# Shaping an antibody Fv against a bacterial ABM domain-containing protein

The starting design is an antibody Fv that sits across a helical stretch, a loop and a strand of its target, a bacterial ABM domain-containing protein.

Target: MTTMFVRHTVSDYKTWRKVYDDFAPVQKAKGVAAEAVYRAVENPNDITVTHEFATIEAAQAFAESAELKNAMQKAGVAKAPTIWFTKKA

Starting design: VH: QVQLVQSGAEVKKPGASVKVSCKASGYTFTIYKINWVRQAPGQGLEWMGDISPYTGSTQYDKKFQGRVTMTRDTSISTAYMELSRLRSDDTAVYYCARFSVWKTRGGPKSVWGQGTTVTVSS VL: DIQMTQSPSFLSASVGDRVTITCRASQGIINWLAWYQQKPEKAPKRLIYAADELESGVPSRFSGSGSGTEFTLTISSLQPEDFATYYCQQEFLNPYTFGQGTKLEIK

Here is the predicted structure of the unmutated complex.
């Protein structure tokens, strides 16, 4: 299992969350097996998202997909997120 | 050492096809997209399309739709770009490249092949 | 298609000068923009990605800035090896277009 982490700051969580939730069918179609949203304790607009994939290749393909780029544009992301990949220890 | 090594120069007649290869080494080939970019003599860079080596999925600039086919063979870590119905204005250096604009923690450097000169002349 | 317009197309400067090259997108691209350097007979080399992130191994005299539609590449103190053509590229929307290029000549 590969976990993709996405971190970015949002200007309005409620607006961002609606776009994120609306994106769920696309996430599942692209192989996201599980997801979670975390809000930083000291800055609740500093958002970290996790997506679980069967393989690193599936995770990378999702990270570079047009669908994800379009979702970020729709959500009002002003800067490209920081993305990284891990395996659960 | 991460490398992209391309096939040698080609001379073609108008109406023919050309297939350029791009062999990757030093990283896991299936993880990152391979882009194809060309440059006509004395001109700027022109993005043609890309391929996901994992899925085989492609996207092309509409300018090349119907003439370009991008493929890969994961068993030999090699990507291919085939351009058909060649015209004299397809004369260019063709590059394969791995690049991404994402901020990544320890993410991949941009890597370009050495280029393949394709000359189309009667 | 998103048009990328660079300014200037040609630039002549002396060693030690501060050089600024501008790239304008015909529509917003957030910060999905890269800067490339290309020397004659060579493949392009990425200098900057995500508008302002320096590629590993690139000298710190290079920097990028901007978001939305306006982007700038700056060379803080021009060196003789910086003679090249510079391109911006957007990776926001297919086709991932390049600017027309800026040829930098050293006086």
């Amino acid at each position: 299992m590969t976990t993709m982490f996405v971190r970015h700051t949002v200007s309005d969580y409620k607006t961002w969350r609606k776009v994120y939730d609306d994106f769920a069918p696309v996430q599942k179609a692209k192989g996201v097996a599980a997801e979670a949203v975390y809000r930083a304790v000291e800055n609740p607009n500093d958002i970290t998202v996790t997506h679980e994939f069967a393989t690193i290749e599936a995770a990378q393909a999702f990270a570079e997909s047009a669908e994800l780029k379009n979702a970020m544009q729709k959500a009002g992301v002003a800067k490209a997120p920081t993305i990284w990949f891990t395996k659960k220890a | 050492q991460v490398q992209l090594v391309q096939s040698g120069a080609e001379v073609k007649k108008p109406g023919a096809s050309v297939k350029v290869s791009c062999k990757a080494s030093g990283y896991t080939f299936t993880i990152y997209k391979i882009n194809w970019v060309r440059q006509a003599p004395g001109q700027g860079l022109e993005w043609m399309g890309d391929i996901s080596p994992y899925t085989g999925s492609t996207q092309y600039d509409k300018k090349f739709q119907g003439r370009v086919t991008m493929t890969r063979d994961t068993s030999i870590s090699t990507a291919y770009m085939e351009l058909s119905r060649l015209r004299s204005d397809d004369t260019a250096v063709y590059y394969c490249a791995r690049f991404s604009v994402w901020k990544t923690r320890g993410g991949p450097k941009s890597v370009w092949g050495q280029g393949t000169t394709v000359t189309v002349s009667s | 298609d998103i048009q990328m317009t660079q300014s200037p197309s040609f630039l002549s400067a002396s060693v030690g000068d501060r050089v600024t090259i501008t790239c304008r997108a015909s529509q917003g691209i957030i910060n999905w923009l890269a800067w490339y350097q290309q020397k004659p007979e060579k493949a392009p080399k990425r200098l900057i990605y995500a508008a302002d992130e320096l590629e590993s191994g690139v000298p710190s005299r290079f920097s990028g800035s901007g978001s939305g539609t306006e982007f700038t590449l700056t060379i803080s103190s021009l060196q003789p090896e910086d003679f090249a053509t510079y391109y911006c590229q957007q990776e926001f929307l297919n086709p991932y277009t390049f600017g027309q290029g800026t040829k930098l000549e050293i006086k």

All structures and effects on binding described here come from computation, not experiment. Numbering is sequential along each chain. Binder residues are marked HC (heavy chain) or LC (light chain), and unmarked residues are the target's.

HC Ile31, HC Tyr32, HC Lys33 and HC Tyr54 cover the helical face bearing Glu57, Gln60 and Glu64. HC Trp102 lies among Lys69, Met72, Ala80, Pro81 and Ile83, while HC Lys103 and HC Arg105 follow the strand. The light chain meets Lys69, Gln73 and the loop around Ala80.

## Step 1

HC Tyr54→Phe + HC Lys103→Asn leaves predicted binding essentially unchanged. The phenylalanine keeps Glu57 but loses Ala58, and the asparagine gives up Thr82 and a backbone hydrogen bond with Ile83. New contacts, including LC Ile30 against Met72, may compensate. The starting design remains the parent, the best design so far.

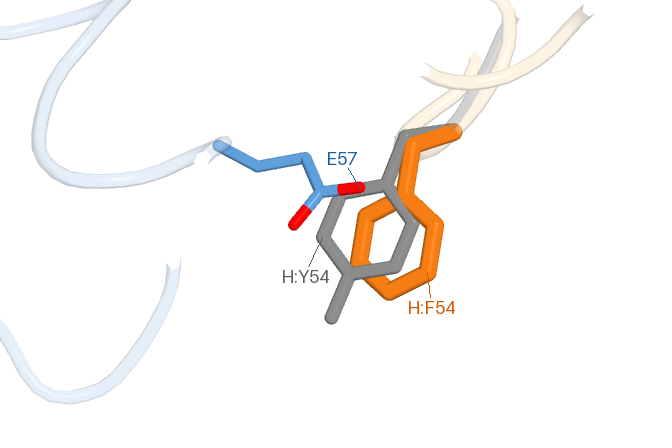
HC Tyr54→Phe beside Glu57, with the old binder laid onto the new pose; old side chains are gray, new ones orange and target residues blue. Dashes in these pictures mark polar contacts in a single prediction; the text goes by what most predictions agree on, which may be fewer bonds.

## Step 2

With HC Ile31→Asn + HC Lys33→Val + HC Arg105→Leu, predicted binding is reduced. The old side chains rest against Glu57, Gln60, Glu64, Thr82 and Trp84. The variant cannot be placed reliably, so there are no new contacts to explain the loss. The parent stays.

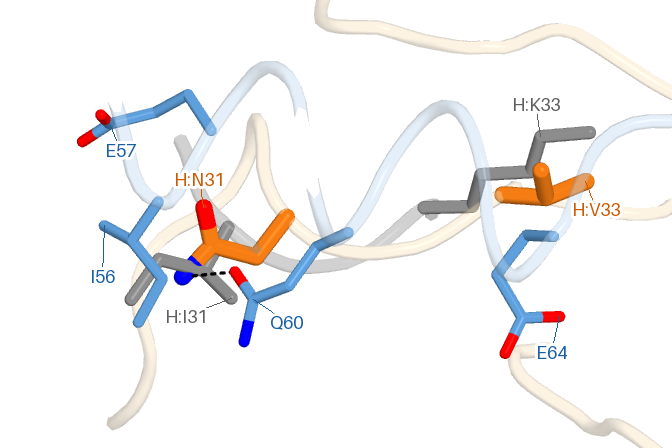
HC Ile31→Asn + HC Lys33→Val near Ile56, Glu57, Gln60 and Glu64.

## Step 3

After HC Thr104→Trp + LC Trp32→Asp, predicted binding is about unchanged. The new tryptophan reaches Gln60, Glu64, Ile83 and Phe85, where threonine only grazes Ile83. The aspartate trades packing for a salt bridge with Lys69, which loses its hydrogen bond to LC Tyr96. Gains and losses may cancel, and neither substitution is kept.

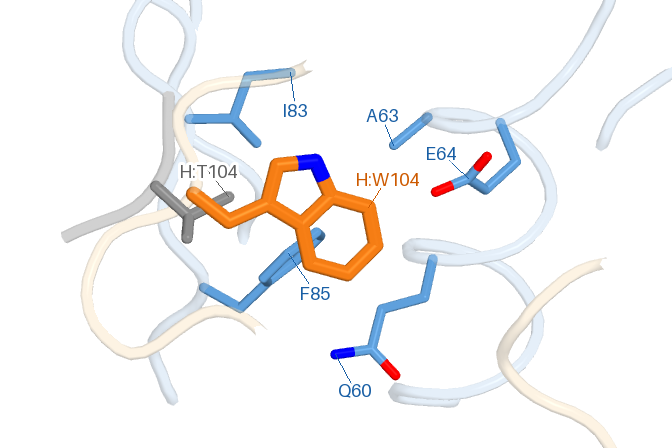
HC Thr104→Trp with Gln60, Glu64, Ile83 and Phe85.

## Step 4

HC Tyr54→Glu + LC Ile30→Pro leaves predicted binding roughly unchanged. Packing against Glu57, Ala58, Ala78 and Lys79 fades at these positions, perhaps offset by a new backbone hydrogen bond between HC Arg105 and Ile83. The parent is retained.

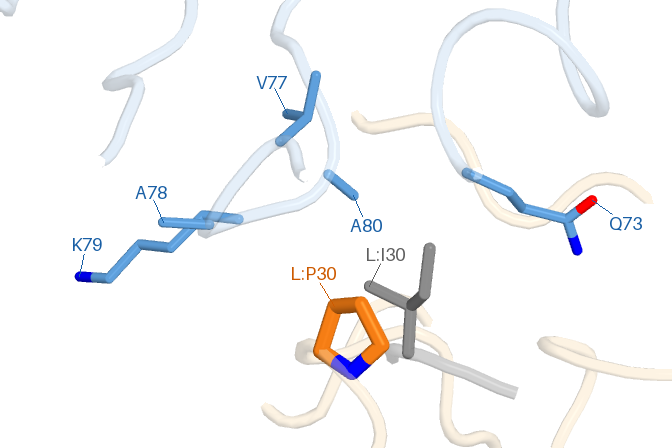
LC Ile30→Pro beside Val77, Ala78, Lys79 and Ala80.

## Step 5

HC Trp102→Phe + LC Ile30→Met improves predicted binding. The smaller ring loses tryptophan's hydrogen bond to the Ala63 backbone and settles against Ala63, Glu64 and Ile83. Flexible methionine reaches Gln73 and Val77 instead of Ala78 and Lys79. Either may fit the surface better, and both enter the new parent.

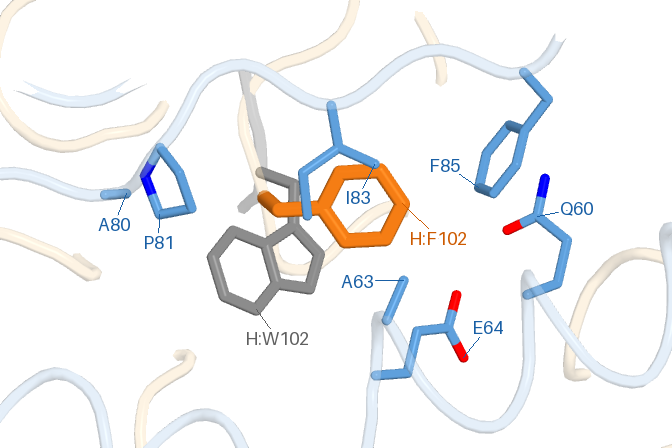
HC Trp102→Phe among Ala63, Glu64, Pro81 and Ile83.

## Step 6

With HC Lys33→Asp + HC Phe102→Trp, predicted binding is greatly reduced, and no dependable pose emerges. The starting design accommodates this tryptophan, so suspicion falls on the aspartate, which could repel nearby Glu64, although its effect is not isolated. Both substitutions are dropped.

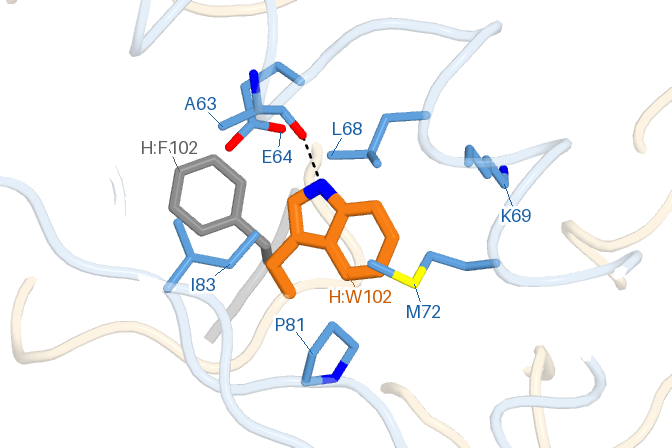
HC Phe102→Trp among Ala63, Lys69, Met72 and Ile83.

## Step 7

HC Phe102→Ser + LC Leu93→Tyr reduces predicted binding. Small, polar serine holds none of the ring's contacts with Ala63, Glu64 and Ile83. The tyrosine adds a hydrogen bond to Gln73, apparently too little to repay the lost packing. The parent stands.

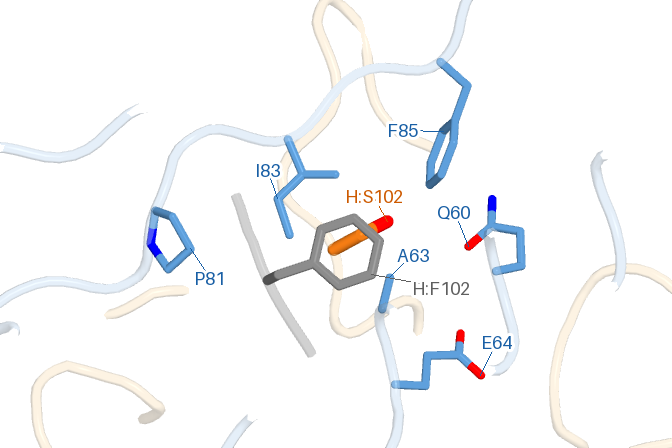
HC Phe102→Ser with Ala63, Glu64 and Ile83.

## Step 8

For HC Gly106→Asn + HC Ser110→Gly + LC Asn31→Gly, predicted binding is improved. Neither heavy-chain position contacts the target consistently, before or after. LC Gly31 gives up asparagine's packing and hydrogen bond at Ala80, but neighboring LC Met30 now pairs backbone to backbone with that residue. Glycine's flexibility may permit this pairing. All three substitutions carry forward.

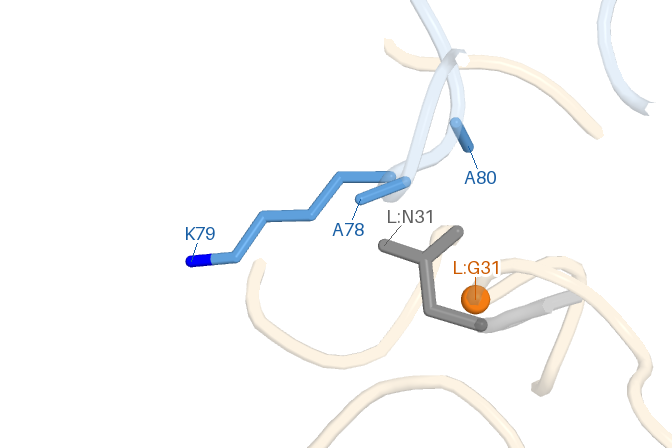
LC Asn31→Gly beside Ala78, Lys79 and Ala80.

## Step 9

HC Ile31→Leu + LC Gly28→Thr reduces predicted binding. Leucine gains a backbone hydrogen bond to Gln60 but loses Ile56, and the threonine finds no lasting partner. HC Thr30 also loses its hydrogen bond to Glu57, and LC Met30 leaves Met72. Isoleucine's branching may suit this helix better; the parent is kept.

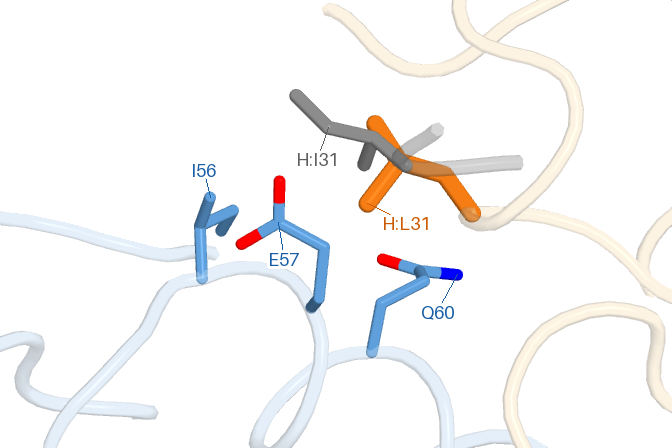
HC Ile31→Leu against Ile56, Glu57 and Gln60.

## Step 10

With HC Tyr54→His + HC Thr104→Trp, predicted binding is reduced. Histidine still meets Glu57. Tryptophan replaces a hydrogen bond to the Ile83 backbone with packing along Ile83, Trp84 and Phe85, while HC Ile31 loses Glu57 and Gln60. The added bulk may shift the heavy chain, though it is tolerated in step 3's setting. Neither substitution is adopted.

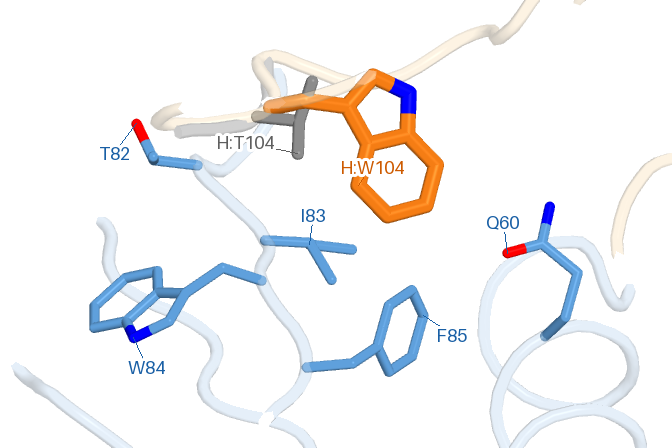
HC Thr104→Trp along Ile83, Trp84 and Phe85.

## Step 11

HC Thr30→Arg + HC Arg105→Val gives reduced predicted binding. Locally both look attractive: the new arginine forms a salt bridge with Glu57, and valine keeps Trp84 while removing a positive charge near Arg7. The cost may lie farther away, where hydrogen bonds from LC Met30 to Ala80 and LC Tyr96 to Lys69 disappear. The parent stays.

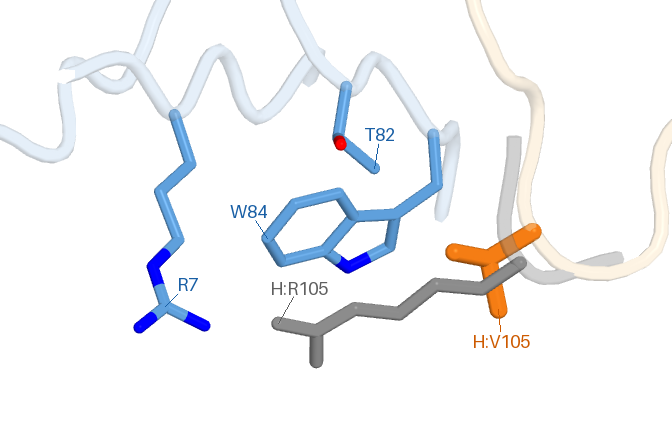
HC Arg105→Val near Arg7, Thr82 and Trp84.

## Step 12

After LC Gly28→Leu + LC Phe92→Leu, predicted binding is sharply reduced. LC Leu92 keeps Gln73 but loses the ring's packing against Lys69, and LC Leu28 makes no stable contact. HC Thr104 also loses its hydrogen bond to Ile83. The missing ring, the missing glycine or both could be responsible, and the pair is discarded.

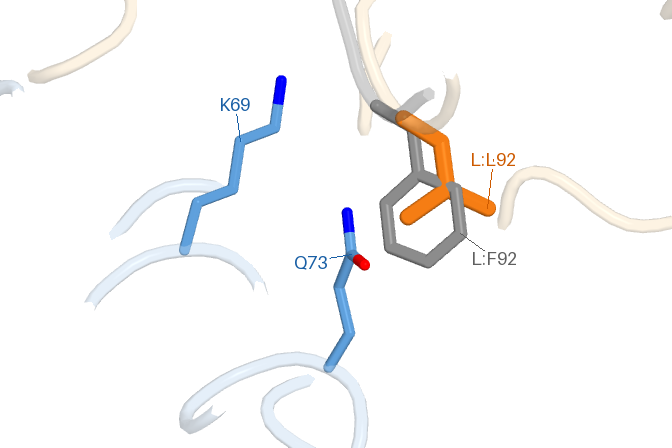
LC Phe92→Leu beside Lys69 and Gln73, with the old binder laid onto the new pose.

## Step 13

With HC Thr28→Lys + LC Asn94→Thr, predicted binding is improved. The long, positive lysine forms a salt bridge with Glu57 from a previously unengaged position, whereas LC position 94 still has no steady partner. HC Thr30 gains packing against Glu57, and the LC Phe92 backbone hydrogen-bonds to Lys69. The salt bridge is a plausible cause, but is not tested alone. Both substitutions join the parent.

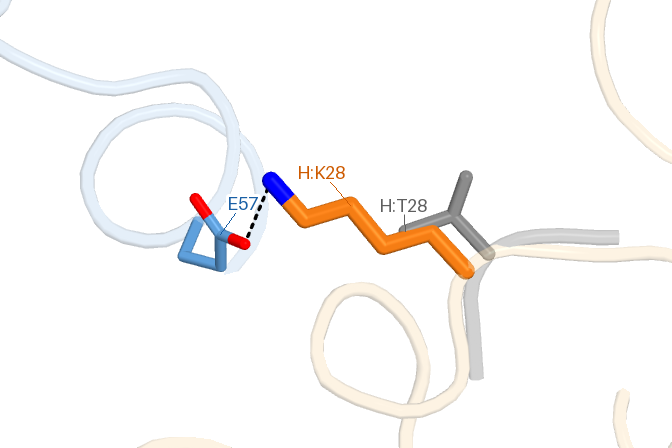
HC Thr28→Lys beside Glu57.

## Step 14

HC Val101→Leu + LC Trp32→Leu improves predicted binding. The longer HC Leu101 reaches Glu64, which valine does not. LC Leu32 keeps Lys69 and Ala80 while releasing Met72 and Pro81, and HC Lys103 now touches Ala80, possibly using the freed space. This variant becomes the parent.

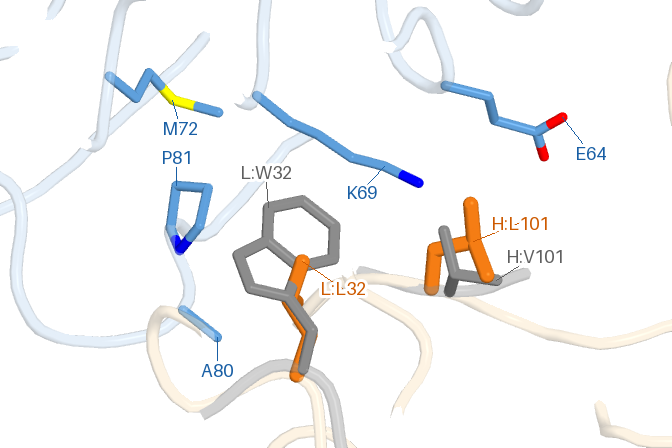
LC Trp32→Leu + HC Val101→Leu with Glu64, Lys69, Met72, Ala80 and Pro81.

## Step 15

For HC Tyr54→Arg + HC Phe102→Val, predicted binding is reduced. Arginine lies against Glu57 as tyrosine does, without forming a salt bridge. Valine keeps Ile83 but loses Ala63, and HC Thr104 loses its hydrogen bond to Ile83. Like serine earlier, valine seems too short to span helix and strand. The parent is retained.

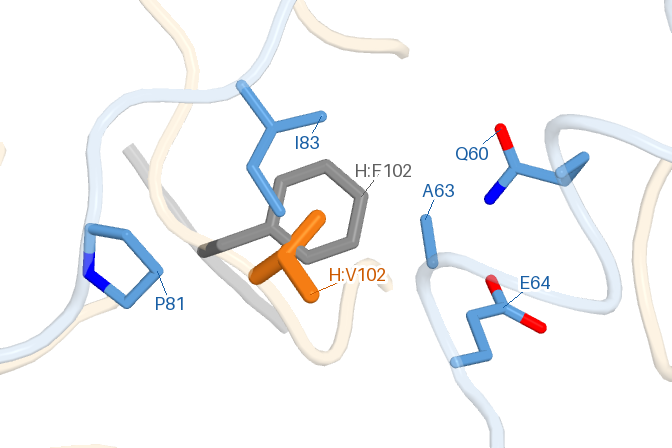
HC Phe102→Val with Ala63, Glu64 and Ile83.

## Step 16

HC Tyr54→Arg + LC Phe92→Trp greatly reduces predicted binding. Both positions keep their partners, so their own contacts do not explain the drop. Elsewhere, HC Lys103 and LC Leu32 lose Ala80, and LC Gly28 loses a backbone hydrogen bond to Gln73, suggesting that the larger ring displaces neighboring loops. Neither substitution is kept.

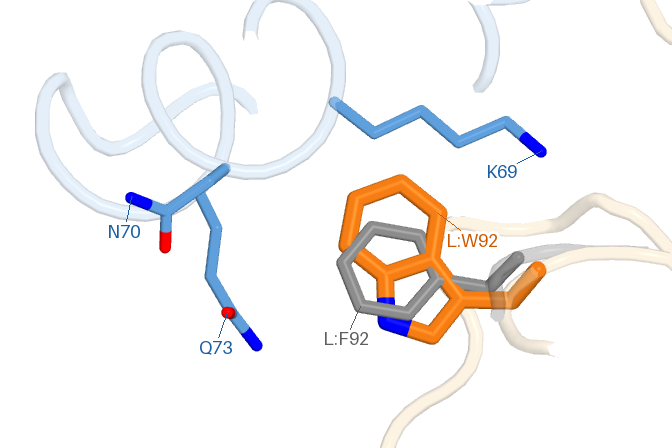
LC Phe92→Trp beside Lys69, Asn70 and Gln73.

## What this target wants from a binder

The best design comes from step 14 and combines the substitutions of steps 5, 8, 13 and 14. Its interface is confidently modelled, and predicted binding is greatly improved over the start.

Final design: VH: QVQLVQSGAEVKKPGASVKVSCKASGYKFTIYKINWVRQAPGQGLEWMGDISPYTGSTQYDKKFQGRVTMTRDTSISTAYMELSRLRSDDTAVYYCARFSLFKTRNGPKGVWGQGTTVTVSS VL: DIQMTQSPSFLSASVGDRVTITCRASQGIMGLLAWYQQKPEKAPKRLIYAADELESGVPSRFSGSGSGTEFTLTISSLQPEDFATYYCQQEFLTPYTFGQGTKLEIK

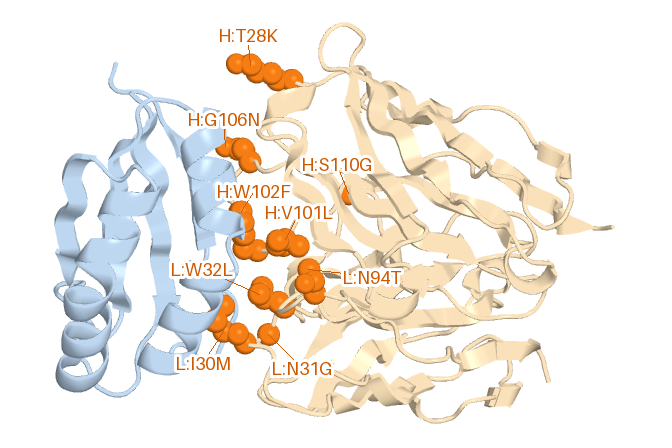
The whole final complex, with the target pale blue, the binder pale orange and side chains that differ from the start as orange spheres.

Because substitutions come in groups, preferences at single positions are inferences. At the center, the predictions favor medium-sized aromatic rings: HC Phe102 spanning Ala63 and Ile83, and LC Phe92 against Lys69 and Gln73.

Around Glu57, they favor positive HC Lys28, hydrogen-bonding HC Thr30 and branched, hydrophobic HC Ile31, with HC Leu101 reaching Glu64 farther along. On the light chain, they favor aliphatic LC Met30 and LC Leu32 flanking flexible LC Gly31. The target's exposed backbone from Ala80 to Ile83 hydrogen-bonds with LC Met30, HC Lys103 and HC Thr104, while Lys69 does so with LC Glu91, LC Phe92 and LC Tyr96.

The predictions disfavor variants with small side chains at HC 102, leucine or tryptophan at LC 92, aspartate or valine at HC 33, or larger residues replacing LC Gly28. They also caution against adding a salt bridge or a bulky side chain at the expense of established packing and backbone hydrogen bonds.